The target is a phage envelope protein from Bacteroidota.

Target sequence: MFTLDQINATHAKVKSGADFPQYVQDMKQLGVVAYEMYVTDGHARYVGVGQELRSEPVRPPQFIAVHGDKQALEHALSMHQRGQTDYPTFCRQAAEAGVEKWTTRTVELTCTYYDLQGQVLLVEAIPLPAGQ

Starting minibinder sequence: SELEEFFEETLDEEYKEFALEILRSNASRLPSEEKREEAEREIERIRELFEEGRSREAGREIVELLAEKMPEMMPYMLRVMRMFRAWKRR

The two are predicted to dock like this:
């Protein structure tokens, strides 16, 4: 059983987008099987075996572009994963690319990005963390 | 409808403008100039209803416009409405 406090403590370790692979492993260790991040207001839904939690919104709703732009999303991801943008900046860029939410699956190591119509814009393979 | 009730309960200018922007953005992508122009007139009428304080009527017009021309956007409009409610409860 995981708690929002444990999730928040794990998220506090993340300093840049380059930390994302380790964040996913830490979430898996807490028992999170999948989580959905909603770009509009920044709330998330965390799913485990027989468990589901929702966080509070972190901002007032922001506009999501009405049609997805896969190329813009790929560029935003590349910048973020190289540590060139912080998380709020990545979220703004994702909104501009038409992403309503993304779903991270901690066992399959995938992140799937959805537009406003529920269509998949991109499926990303999540690498294992660098190092030992 | 849930949208009609929401607009009647609140005069949140941010959500009114957010809703109008969703409509304008989607209207620009309608397949014909005739349909785009018709939608733009309907959106202007909705804006006028908000200005006149006729918010329930504006909400009804939004539902009708979405159902007729932009049905795929109805779920998103409702989700955004619920997100504004959640934010205000903070």
């Amino acid at each position: 059983m995981f708690t929002l406090d444990q999730i928040n403590a794990t998220h506090a370790k993340v300093k840049s987008g380059a930390d994302f692979p380790q964040y996913v492993q830490d979430m898996k260790q807490l028992g999170v099987v999948a989580y959905e991040m909603y770009v509009t207001d920044g709330h998330a839904r965390y799913v485990g075996v027989g468990q589901e939690l929702r966080s509070e919104p972190v901002r007032p709703p922001q506009f999501i572009a009405v049609h997805g732009d896969k190329q813009a999303l790929e560029h935003a991801l590349s910048m973020h994963q190289r540590g060139q943008t912080d998380y709020p900046t990545f979220c703004r860029q994702a909104a501009e690319a038409g992403v309503e939410k993304w779903t991270t699956r901690t066992v399959e190591l995938t992140c799937t990005y959805y537009d406003l119509q529920g269509q998949v814009l991109l499926v990303e393979a999540i690498p294992l963390p660098a190092g030992q | 409808s849930e949208l009609e009730e929401f607009f009647e309960e609140t005069l949140d200018e941010e959500y009114k403008e957010f809703a109008l922007e969703i409509l304008r953005s989607n209207a620009s992508r309608l397949p014909s100039e005739e349909k785009r122009e018709e939608a733009e007139r309907e959106i202007e009428r909705i804006r006028e209803l908000f200005e006149e304080g006729r918010s329930r009527e504006a909400g009804r017009e939004i539902v009708e416009l979405l159902a007729e021309k932009m049905p795929e956007m109805m779920p998103y409009m409702l989700r955004v409405m619920r997100m504004f409610r959640a934010w205000k409860r903070r």

Every structure and effect described here comes from a computed prediction of the complex, with nothing measured.

## Candidate 1: F84W

Is it true that F84W would impair recognition of the target? Yes, predicted recognition falls, so the starting design stays. The binder's Phe84, in helix 5, rests against the target's Pro61. With tryptophan there, the model finds no reliable binding arrangement, perhaps because this version of the binder struggles to accommodate the larger ring.

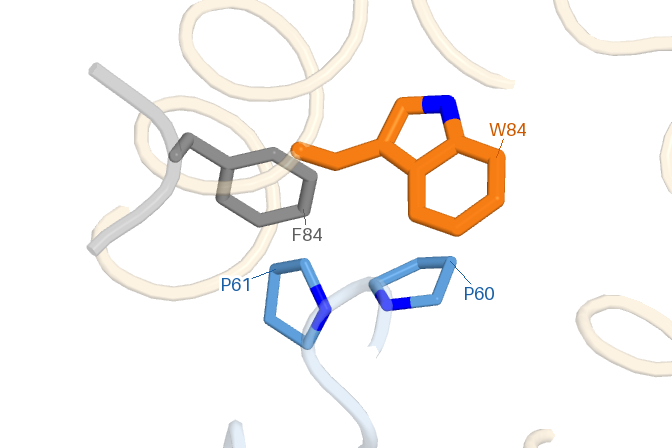
F84W near the target's Pro60 and Pro61, with the old side chain gray, the new one orange and target residues blue. Throughout, dashed lines are the polar contacts of just the one model drawn; the description keeps to bonds found in a majority of the models.

## Candidate 2: N26A

Does the N26A candidate gain or lose affinity? It gains predicted affinity, and the substitution is kept. In binder helix 2, Asn26 has no lasting target contact, while alanine just grazes the target's Val66. The binder's Met73 now meets Val66 too, suggesting that a smaller side chain lets the surfaces settle together.

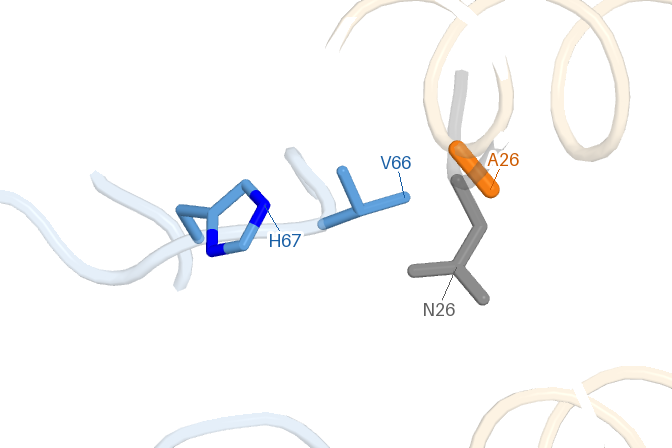
N26A beside the target's Val66 and His67.

## Candidate 3: Y76I and R79P

Do Y76I and R79P give tighter binding than the best design so far? No, predicted binding is far weaker. The binder's Tyr76 touches the target's Ile64 and Leu116 and hydrogen-bonds to the Ile64 backbone, while its Arg79 forms a salt bridge with the target's Glu100. The candidate has no dependable placement. Both polar groups are gone and proline may disrupt helix 5, but these effects cannot be separated.

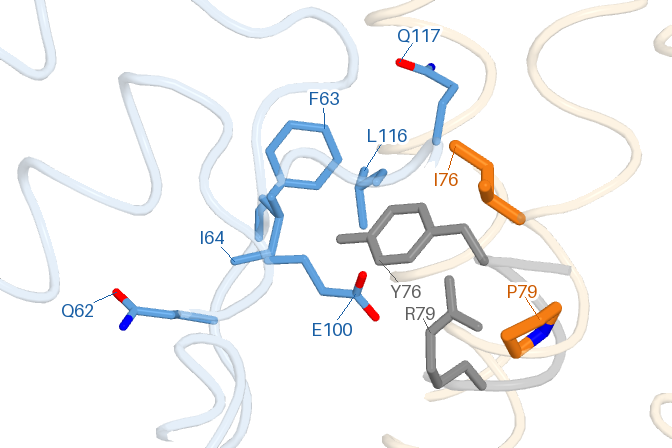
Y76I and R79P with target residues including Ile64, Glu100 and Leu116.

## Candidate 4: A26I and W87F

Imagine adding only A26I and W87F: how would affinity compare? It is predicted to be far lower, with the complex left uncertain. The binder's Trp87 lies along the target loop from Pro57 to Pro60. Phenylalanine may cover less of that loop, isoleucine may crowd the target's Val66, or both.

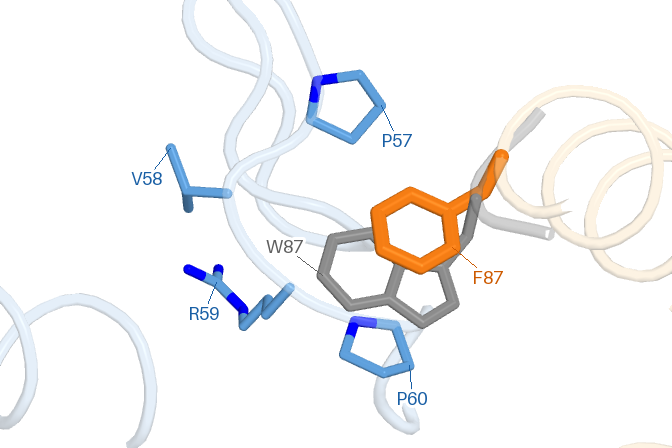
W87F against the target's Pro57, Val58, Arg59 and Pro60.

## Candidate 5: F18L and E21I

Could F18L with E21I weaken the interaction? Yes, the model expects it to weaken sharply. The binder's Phe18 sits against the target's Pro61, Gln62 and Phe63, and its Glu21 also meets Phe63. The candidate no longer docks convincingly. Losing the aromatic ring is a plausible cause, though either substitution could contribute.

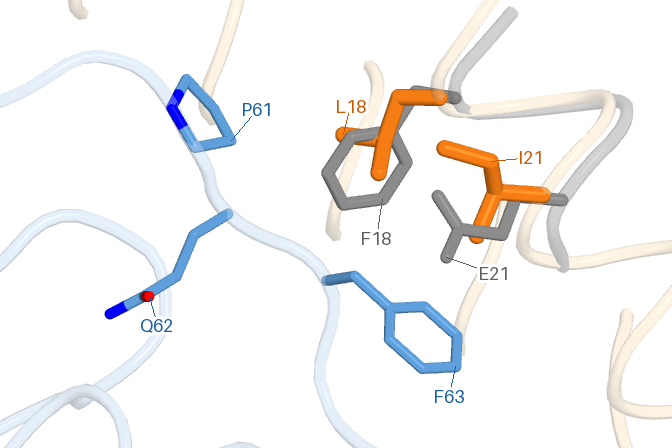
F18L and E21I beside the target's Pro61, Gln62 and Phe63.

## Candidate 6: F84V

If the budget covers only candidates that improve binding, does F84V qualify? It doesn't: predicted binding drops steeply. The contact between the binder's Phe84 and the target's Pro61 gives way to an unresolved interface. Aromatic rings stack well on proline, and valine is probably too short to stand in.

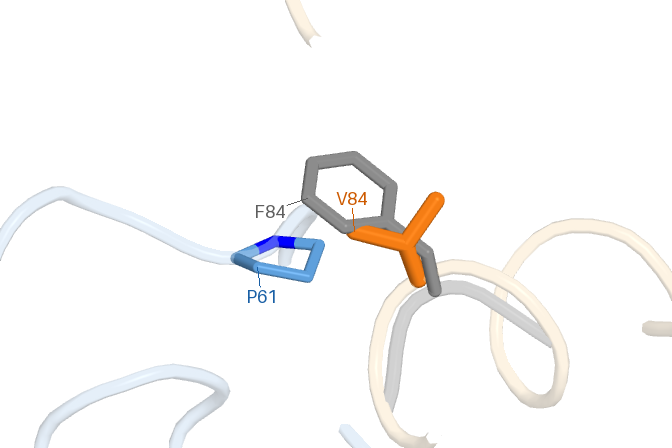
F84V next to the target's Pro61.

## Candidate 7: R29M and R90P

R29M with R90P would impair recognition: true? True, according to the prediction. The binder's Met29 still touches the target's His67 but lacks arginine's hydrogen bond to it. At the binder's tip, Arg90 contacts the target's Pro57 and hydrogen-bonds to its backbone. Proline cannot donate that bond and keeps no consistent contact. Either loss could matter.

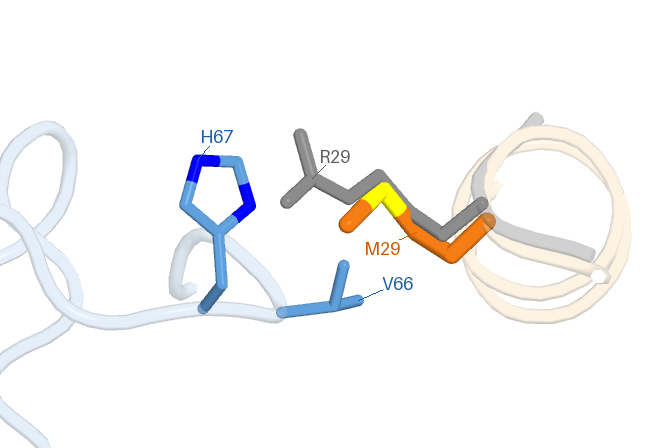
R29M near the target's Val66 and His67.

## Candidate 8: F18I

Does F18I gain or lose affinity? It loses a great deal of predicted affinity, and the binder's position becomes uncertain. Isoleucine is still hydrophobic, so the target's patch from Pro61 to Phe63 seems to need the broad, flat shape of the binder's Phe18.

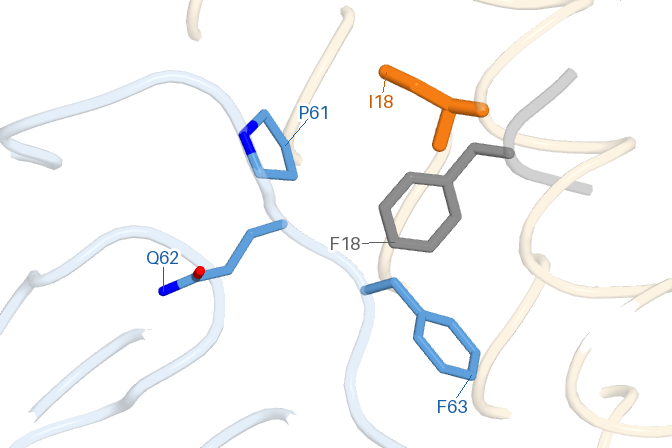
F18I facing the target's Pro61, Gln62 and Phe63.

## Candidate 9: A26L

Does the A26L candidate bind more tightly than the best design so far? No, modelled binding is far weaker, and no trustworthy complex emerges. The binder's Ala26 only brushes the target's Val66, yet there appears to be little spare room. Crowding would also fit alanine's advantage over asparagine and the poor showing of the pair containing A26I.

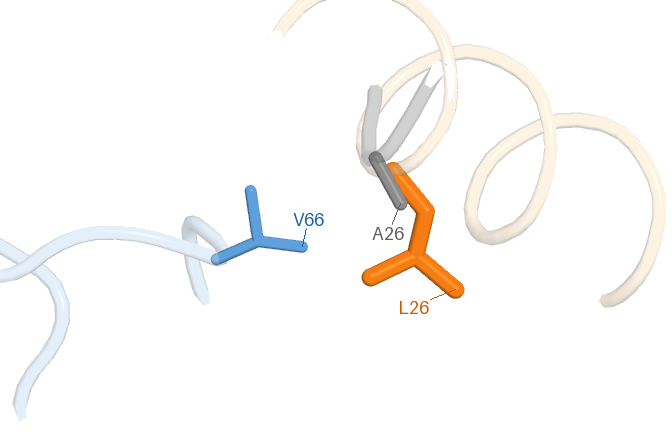
A26L laid onto the earlier design's pose, beside the target's Val66.

## Candidate 10: R29F and R90Q

Picture the best design so far with just R29F and R90Q: how does affinity compare? Predicted affinity is higher, and both substitutions carry forward. The binder's Phe29 gives up the hydrogen bond to the target's His67 but covers both His67 and Val66. Its Gln90 preserves the contact and backbone hydrogen bond with the target's Pro57, and its Glu72 picks up the target's Gln117. Wider nonpolar contact may help, although neither substitution is tested alone.

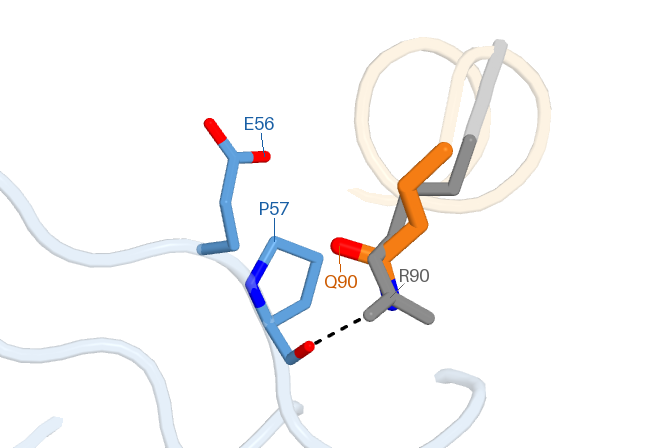
R90Q near the target's Glu56 and Pro57.

## Candidate 11: E72Q

Could E72Q weaken the interaction? Unlikely: predicted binding stays similar, and the binder keeps Glu72. Glutamate leans on the target's Gln117, whereas glutamine hardly reaches it, suggesting that neither this contact nor the charge contributes much.

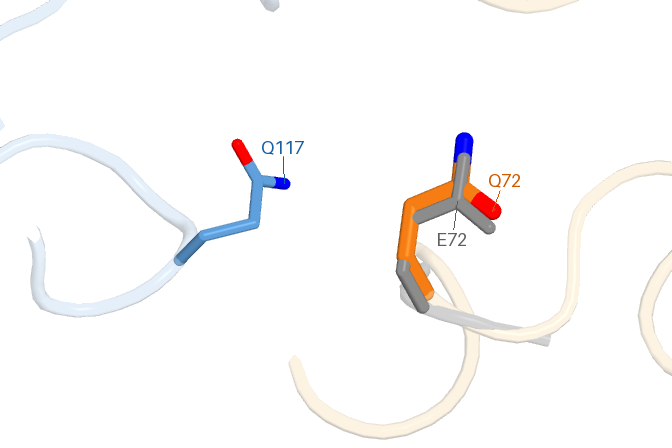
E72Q beside the target's Gln117.

## Candidate 12: F18E

Would F18E make a shortlist reserved for improved binding? No, computed binding falls a long way, with no clear docking arrangement. The binder's ring against the target's Pro61, Gln62 and Phe63 becomes a charged group that is probably costly to bury there.

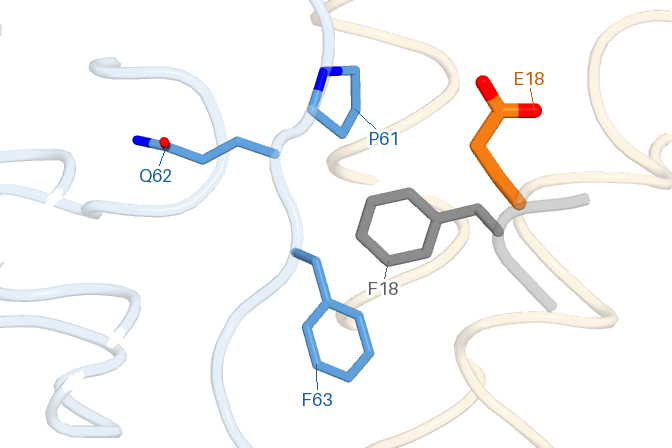
F18E laid onto the earlier design's pose, by the target's Pro61, Gln62 and Phe63.

## Candidate 13: Y15Q

Is it true that Y15Q would impair recognition? No, predicted recognition improves, making this the best design so far. Neither tyrosine nor glutamine at this helix 2 position holds a contact with the target. The binder's Ile22 newly meets the target's Phe63, so the effect may be indirect, but the contacts don't explain how.

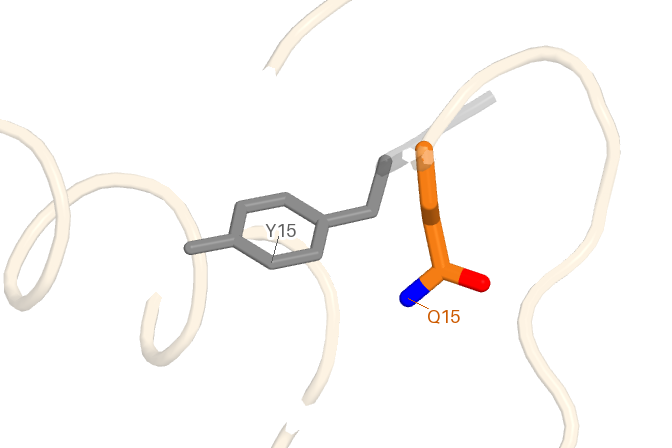
Y15Q, with no target residue close enough to draw.

## Candidate 14: F18E and Y76R

Do F18E and Y76R together raise or lower affinity? They lower predicted affinity greatly, and the model cannot place the binder with confidence. Its Phe18 ring by the target's Phe63 and its Tyr76 ring by the target's Ile64 and Leu116 both become charged side chains. F18E alone already causes a large drop, so the cost of Y76R is unknown.

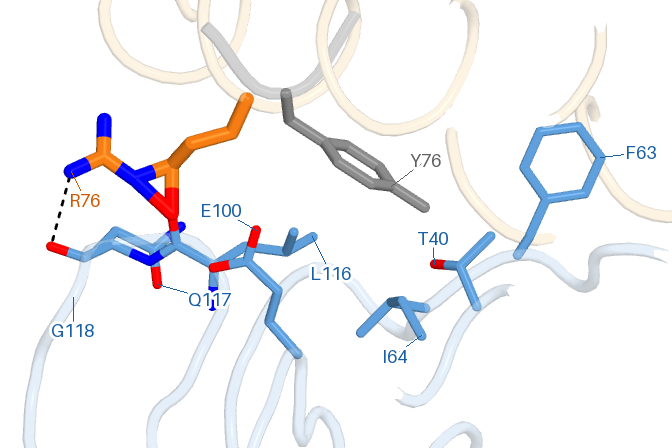
Y76R among target residues including Thr40, Ile64, Glu100 and Leu116.

## Candidate 15: S25N

Does S25N tighten binding relative to the best design so far? No, binding is predicted to weaken. Like serine, the binder's Asn25 touches the target's Phe63 and Val66, and it adds a hydrogen bond to the Val66 backbone. However, the binder's Glu72 loses the target's Gln117. The larger side chain may shift the binder enough to outweigh the new bond.

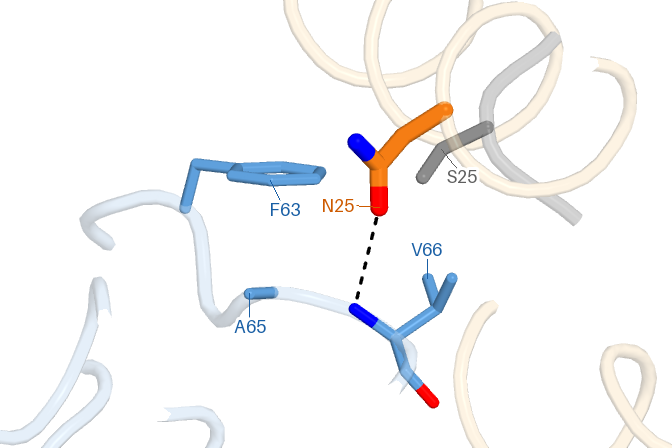
S25N beside the target's Phe63, Ala65 and Val66.

## Candidate 16: R24M and F84W

Suppose only R24M and F84W are added: how would affinity compare? Predicted affinity is roughly unchanged, and neither is kept. Binder position 24 has no regular target contact before or after. The binder's Trp84 retains the target's Pro61 and extends to Pro60. Since F84W fares worse in the starting design, its effect seems to depend on R24M or on the substitutions kept since then.

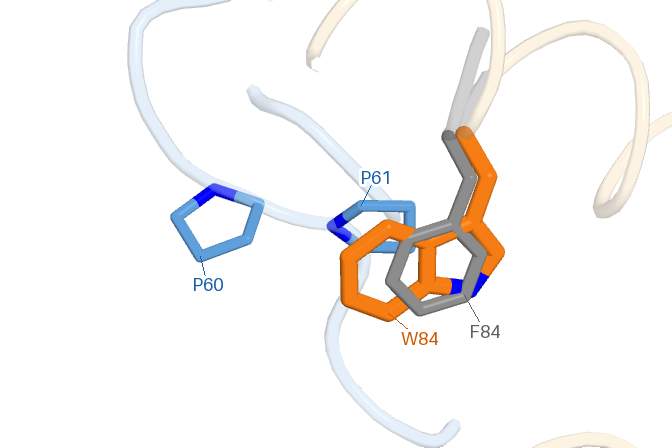
F84W against the target's Pro60 and Pro61.

## Candidate 17: E21R and I22L

Could E21R with I22L weaken the interaction? Unlikely: it is predicted to strengthen, and both are kept. These binder positions touch the target's Phe63 before and after, and the contact changes appear in helix 5. There, Met73 gains the target's Leu116, while Tyr76 stops packing against the target's Ile64, meets its Glu100 and hydrogen-bonds to its Thr40. This suggests a subtle reseating that cannot be credited to either substitution alone.

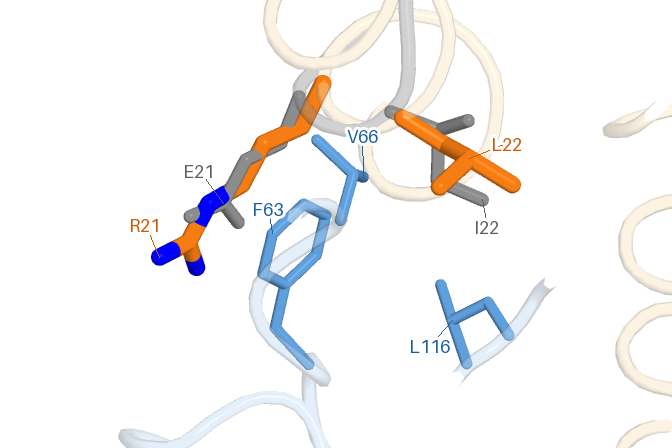
E21R and I22L near the target's Phe63, Val66 and Leu116.

## What this target wants

The best design overall carries Y15Q, E21R, I22L, N26A, R29F and R90Q. It ranks far above the start in predicted binding, with a confidently modelled interface.

Final sequence: SELEEFFEETLDEEQKEFALRLLRSAASFLPSEEKREEAEREIERIRELFEEGRSREAGREIVELLAEKMPEMMPYMLRVMRMFRAWKRQ

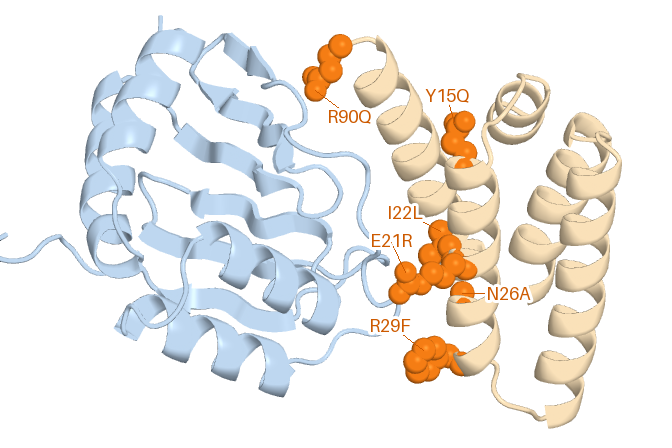
The final complex, with the target pale blue, the binder pale orange and side chains that differ from the start as orange spheres.

The predictions favor aromatic rings along the target loop from Pro57 to Phe63. The evidence is clearest for the binder's Phe18 and Phe84, while its Trp87 changes only as part of a pair. At binder position 90, they appear to favor a hydrogen bond donor for the target's Pro57 backbone.

Around the target's Phe63, Val66 and His67, the favored binder combines small Ser25 and Ala26 with Arg21, Leu22 and Phe29, plus Gln15 away from the contact surface. Its helix 5 offers nonpolar Met73 to the target's Val66 and Leu116, Tyr76 to Thr40 and Leu116, and positively charged Arg79 to Glu100.

The predictions argue against aliphatic or acidic replacements at binder position 18, a short side chain at 84, extra bulk at 25 or 26, and probably proline at 79 or 90.